Substitutions in a minibinder against RuvC

The target is the crossover junction endodeoxyribonuclease RuvC from the Cyanobacteriota/Melainabacteria group.

Target sequence: MRILGIDPGTATVGFGAIDLDERFEFKAVSFGTIKTKAGFPIAERLEMIYRDLQEILENLRPEVVAVEQLFAFRNVTTVISVSQARGVILLAAHQFGCPLFDYTPMVVKMAVTGYGKAEKREVQESVRDLLGLATIPRPDDAADALAIAICHAHHLEGRKI

Starting binder sequence: NELVLHLAGLLSGYVRYKLRRHEKEPEARRALRDLDAAQARFLREMASGRIPAEEVFETFHDSARKILEKFERERAERLARQ

The structures and binding effects described here are all model predictions, so experiments might show something different.

True or false: relative to the starting design, Y14T would favor binding? False; it is predicted to disfavor binding greatly. Y14, on the binder's first helix, lies against the target's A111, V112, T113 and G114 and hydrogen bonds to the T113 backbone. With threonine, no reliable bound structure emerges, probably because a short, branched side chain cannot cover this stretch as a ring does. The starting design remains the current lead.

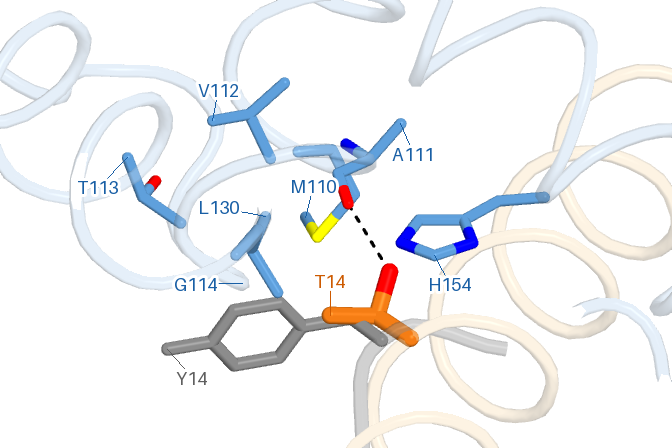
Y14T near target residues A111 to G114, with the old side chain gray, the new one orange and the target's residues blue. In every panel, a dashed line is a polar contact in that particular model; the text counts only contacts that most of the models share.

Does L11F make this a weaker binder? Yes, much weaker in the prediction. L11, also on the first helix, rests on the target's M110 and G114, and with phenylalanine the binder cannot be placed with confidence. Both side chains are hydrophobic, so the trouble may be the size and rigidity of the ring. Leucine stays.

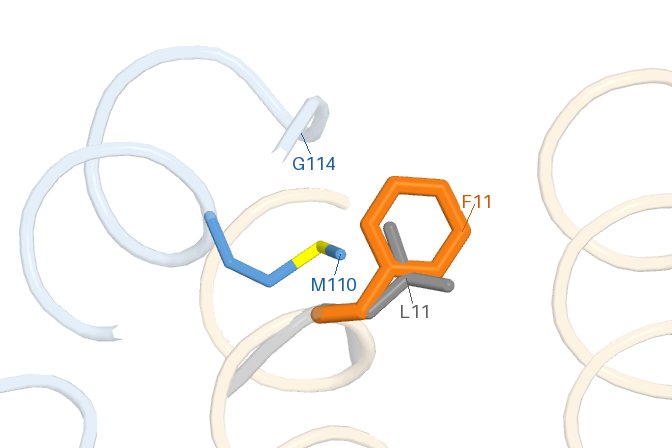
L11F beside the target's M110 and G114.

Verdict on L11Y? Predicted to be highly detrimental. Leucine's fit against the target's M110 and G114 again gives way to an uncertain complex. Adding a hydroxyl does not rescue the ring, which suggests that this spot suits a smaller, aliphatic side chain.

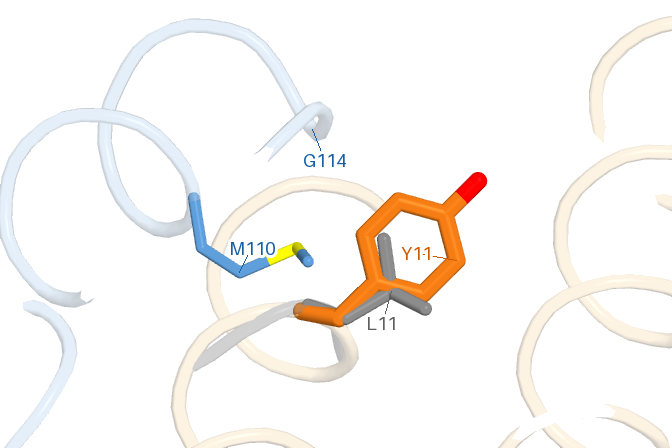
L11Y beside the target's M110 and G114.

Suppose H6M is swapped in. Would that be an upgrade for binding? Yes, a predicted upgrade, and this design becomes the current lead. The first-helix histidine touches the target's Y103 and hydrogen bonds to its H155, whereas methionine settles against the target's V107 and H155. A flexible, nonpolar chain seems to suit this partly hydrophobic patch well enough to outweigh the lost hydrogen bond. Elsewhere, the binder's H61 loses contact with the target's M110.

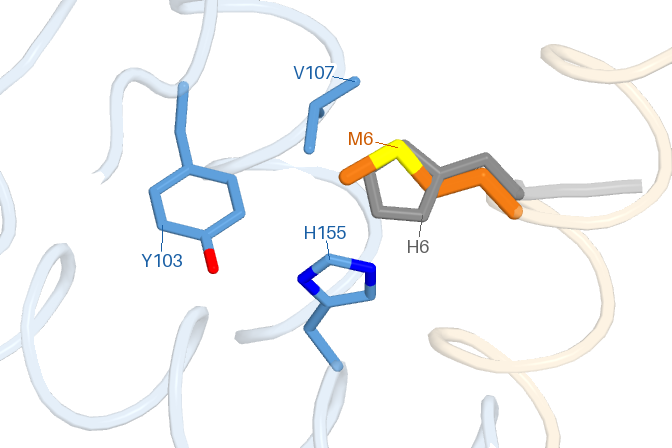
H6M among the target's Y103, V107 and H155.

How does Y17H alter the interaction with the target? It leaves the predicted interaction about the same, and tyrosine is retained. Y17, farther along the first helix, meets the target's E25, F26 and L130 and hydrogen bonds to the backbones of F26 and L130. Histidine keeps the packing against F26 and L130 and the bond to L130, so a smaller polar ring apparently does the essential work.

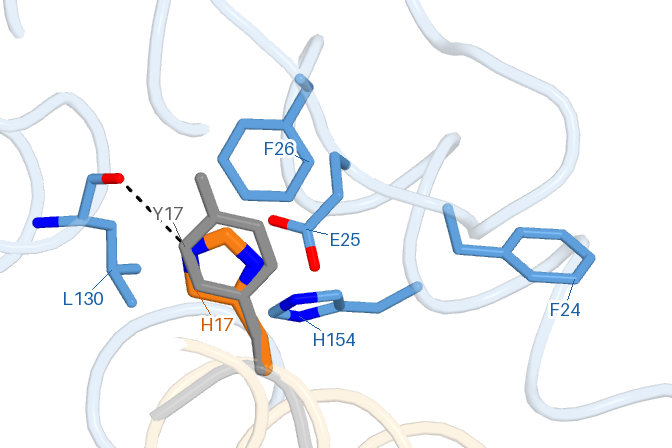
Y17H near the target's E25, F26 and L130.

True or false: relative to the current lead, Y17R would favor binding? False; it is expected to disfavor binding strongly. Where tyrosine sits against the target's E25, F26 and L130, arginine yields no dependable complex. Since histidine is tolerated, the site probably prefers a compact ring to a long, charged chain.

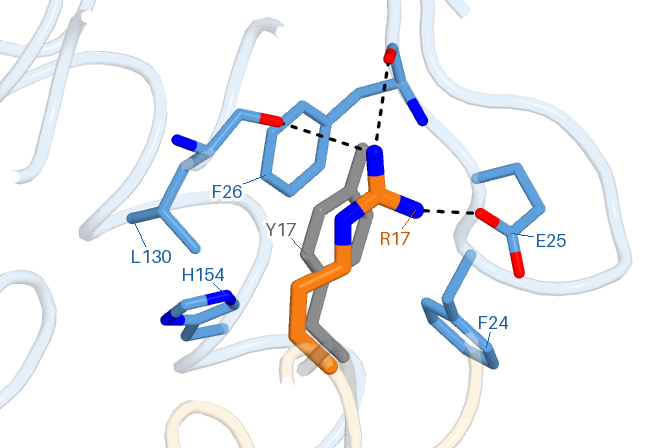
Y17R near the target's E25, F26 and L130.

Does L43F make this a weaker binder? No, predicted binding is essentially unchanged. L43, on the binder's second helix, only grazes the target's last residue, I161. Phenylalanine makes fuller contact with it, and the binder's H61 regains its contact with the target's M110. Extra packing against a chain end may simply be worth little, and the substitution is not carried forward.

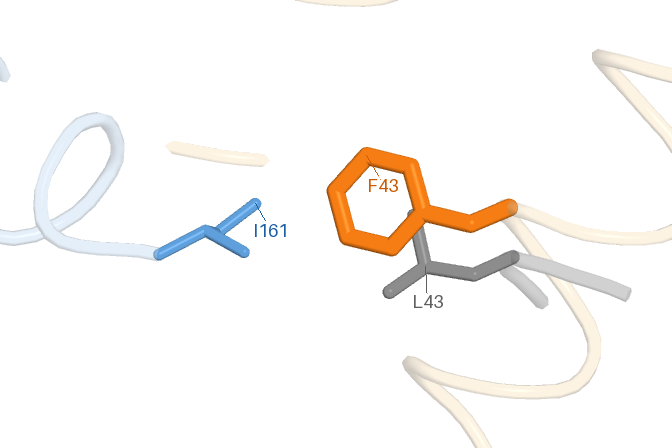
L43F next to the target's I161.

Verdict on R21Y? Very detrimental, by the prediction. R21, late in the first helix, hydrogen bonds to the backbone of the target's D129 and L130, and the tyrosine design has no trustworthy bound arrangement. A bulky ring may fit poorly where a flexible, positive chain is accommodated, though there are no new contacts to confirm this.

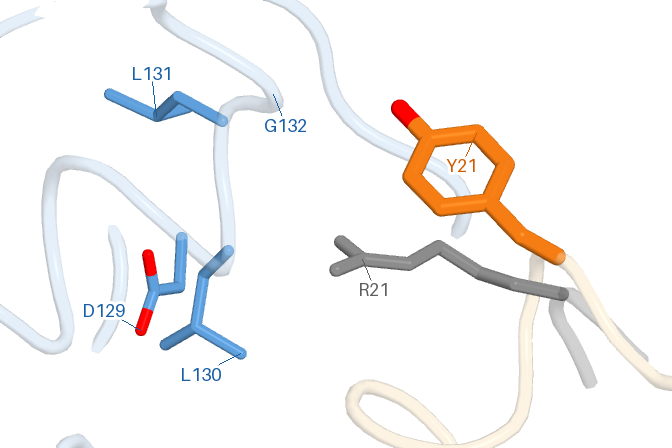
R21Y laid onto the earlier design's pose, near target residues D129 to G132.

Suppose Y14F and R21K are swapped in together. Would that be an upgrade? Yes, a computed upgrade, and both enter the current lead. Phenylalanine keeps the ring against the target's A111 to G114 while giving up the hydrogen bond to T113. Lysine loses arginine's bonds to the target's D129 and L130 and finds no lasting partner. Those bonds therefore appear dispensable, but the contacts do not explain the gain, and neither substitution can take the credit alone.

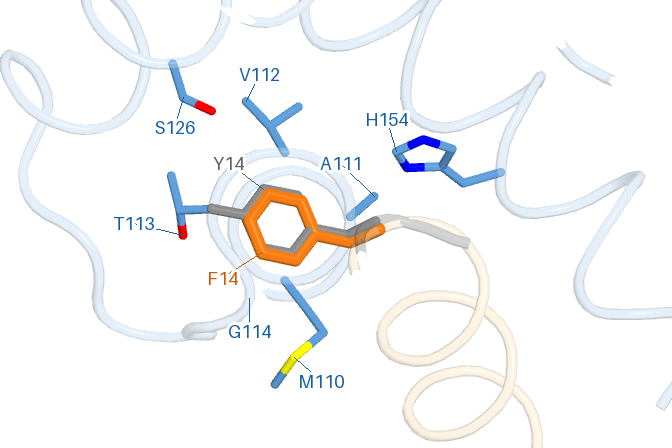
Y14F against target residues M110 to G114, with S126 and H154 also drawn.

How do R20E and Q39R together alter the interaction? The modelled interaction is greatly diminished, and neither is kept. R20, on the first helix, forms salt bridges with the target's E25 and E157 and hydrogen bonds to the backbone of its R23 and F24. Glutamate instead puts a negative charge near E157. On the second helix, Q39 brushes the target's I161, while arginine there makes no stable contact. The binder's Y17 also loses contact with the target's E25. Charge repulsion is a plausible cause, although this design does not separate the substitutions.

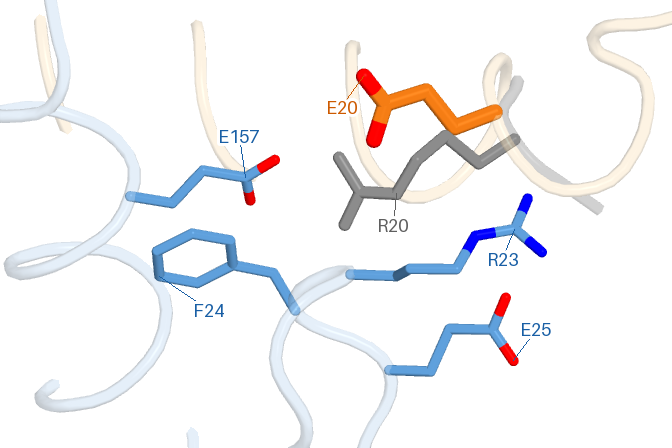
R20E near the target's R23, F24, E25 and E157.

True or false: relative to the current lead, R65H would favor binding? True, according to the prediction, and it is carried forward. R65, on the binder's third helix, has no consistent partner on the target. Histidine lies against the target's loop residues G114 and Y115, hydrogen bonding to the G114 backbone and to Y115, and the binder's H61 now reaches Y115 too. The compact polar ring seems to give this helix a better hold on the loop.

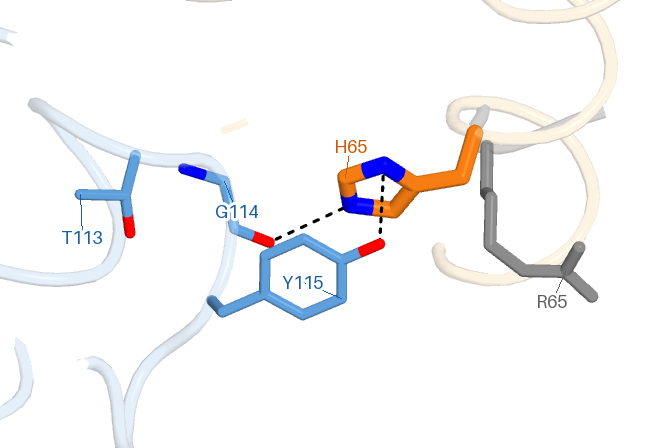
R65H beside the target's T113, G114 and Y115.

Does H61M make this a weaker binder? Yes, it is predicted to be weaker, so histidine stays. H61, a turn away on the third helix, contacts the target's M110 and Y115 and hydrogen bonds to the G114 backbone. Methionine merely skims M110 and G114, and the binder's H65 loses its packing against G114. The loop's backbone probably calls for a hydrogen bond donor, which methionine's side chain lacks.

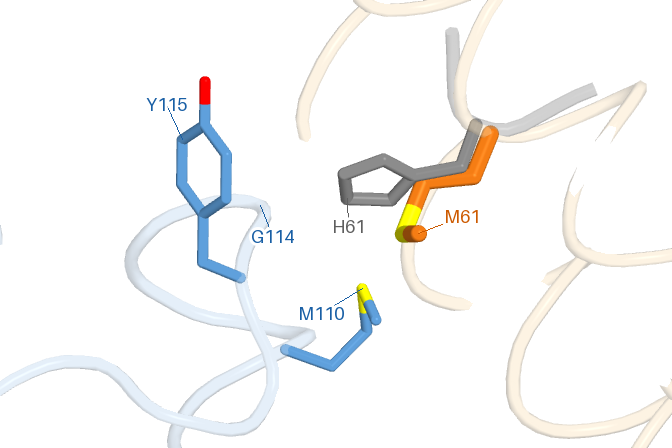
H61M beside the target's M110, G114 and Y115.

Verdict on L10E? Severely detrimental to computed binding. L10, in the middle of the first helix, nestles among the target's V107, A111, H154 and H155. With glutamate, the binder has no convincing position on the target. The likely reason is the cost of burying a charge in largely nonpolar surroundings.

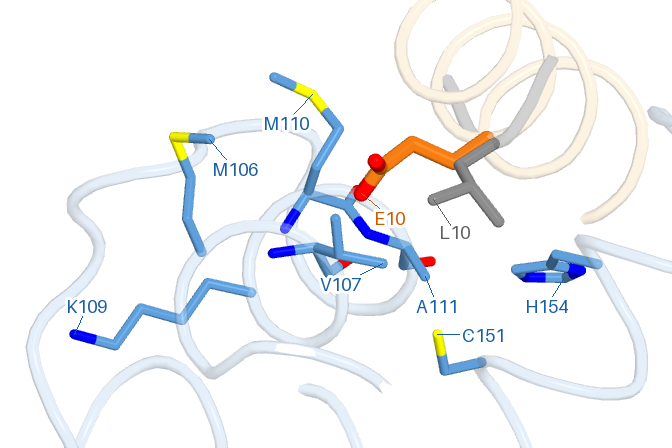
L10E laid onto the earlier design's pose, near the target's V107, M110, A111 and H154.

Suppose L10A is swapped in. Would that be an upgrade? No, more of a wash in the prediction, and leucine is retained. Alanine keeps the contact with the target's A111 and adds M110, but no longer reaches V107, H154 or H155. The binder's M6, L7 and F14 pick up the target's Y103, M106 and H154, respectively, while its L3 and Y17 lose the target's M106 and E25. This repacking may compensate for the smaller side chain, suggesting that nonpolar character matters more here than size.

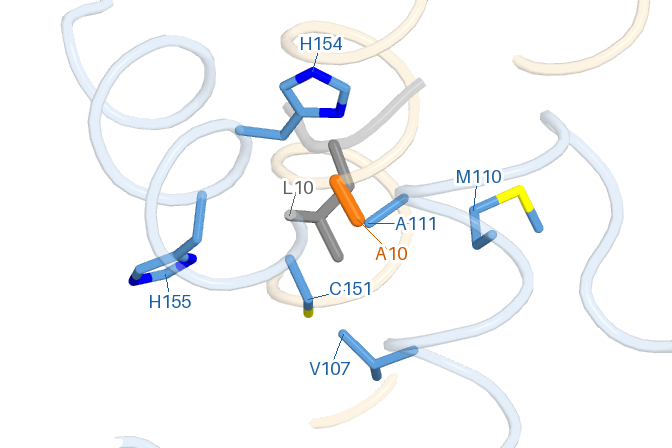
L10A among the target's V107, M110, A111, H154 and H155.

How does R20N alter the interaction? The predicted interaction is diminished. Arginine's salt bridges to the target's E25 and E157 and its hydrogen bond to the F24 backbone disappear, leaving asparagine in only faint contact with E157. Because even a neutral replacement does harm, this acidic patch appears to reward a long, positive side chain.

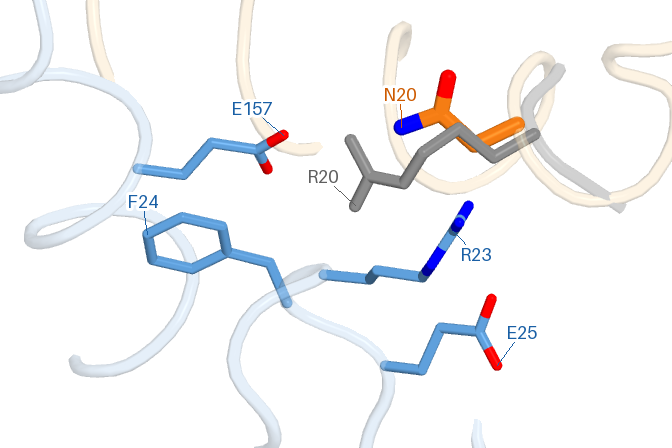
R20N near the target's R23, F24, E25 and E157.

True or false: relative to the current lead, F14I with Y17H would favor binding? False; the pair is predicted to disfavor it heavily. F14 covers the target's A111 to G114, and Y17 meets its E25, F26, L130 and H154, but with both replaced the binding mode becomes uncertain. Y17H alone is about neutral in an earlier design, so suspicion falls on losing the ring at position 14, as with Y14T. A combined effect remains possible.

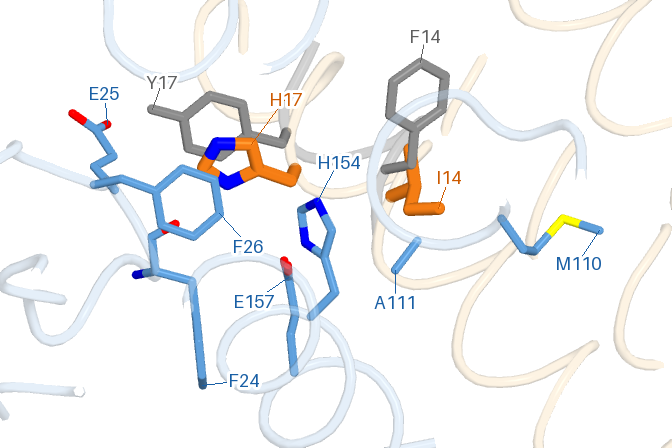
F14I and Y17H with the target's E25, F26, M110, A111 and H154.

Does G13A make this a weaker binder? No, it is predicted to make a stronger one, and it joins the current lead. G13, on the first helix, hardly reaches the target's H154 and E157, whereas alanine's methyl group rests against them. It probably fills a small gap, and alanine's greater tendency to form helices may also help.

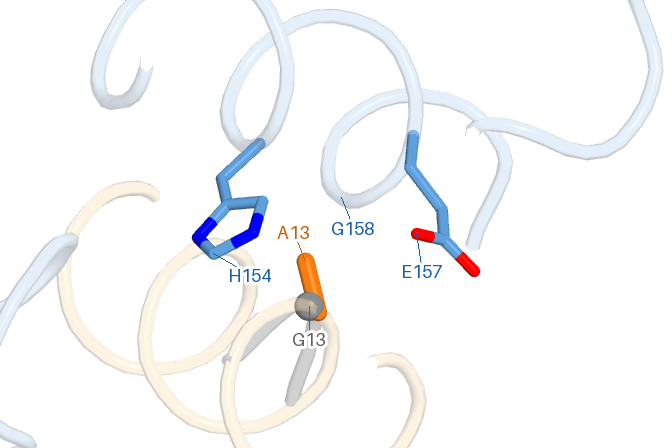
G13A beside the target's H154, E157 and G158.

The best design overall carries H6M, G13A, Y14F, R21K and R65H. It is predicted to bind far better than the starting design, and its interface is modelled with confidence.

Final binder sequence: NELVLMLAGLLSAFVRYKLRKHEKEPEARRALRDLDAAQARFLREMASGRIPAEEVFETFHDSAHKILEKFERERAERLARQ

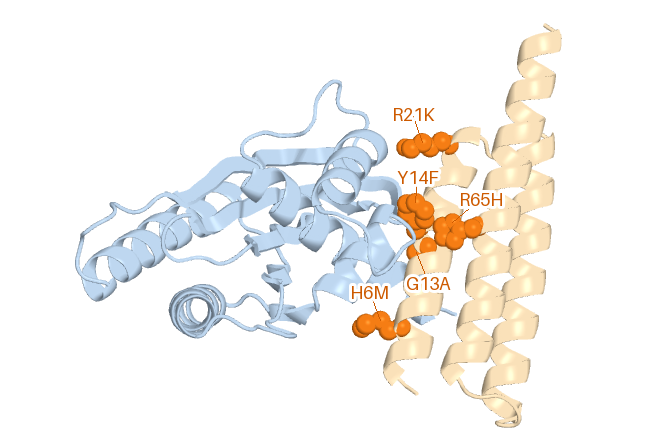
The whole final complex, with the target pale blue, the binder pale orange and the side chains that differ from the start as orange spheres.

What does this target want from a binder? The predictions favor a first helix with a mostly nonpolar face, laid against the target's M106 to G114 and its H154 and H155. On the binder, that means methionine at 6, leucine at 11, alanine at 13 and an aromatic ring at 14, with either leucine or alanine at 10. Position 17 accepts tyrosine or histidine against the target's F26 and L130.

Around that core, the predictions favor arginine at binder position 20, facing the target's E25 and E157, and histidines at 61 and 65, hydrogen bonding to the target's loop at G114 and Y115. More bulk at 43 brings no evident gain. They disfavor aromatic rings at 11, tyrosine at 21, a negative charge at 10, arginine at 17, short branched side chains at 14, and giving up the positive charge at 20 or the histidine at 61.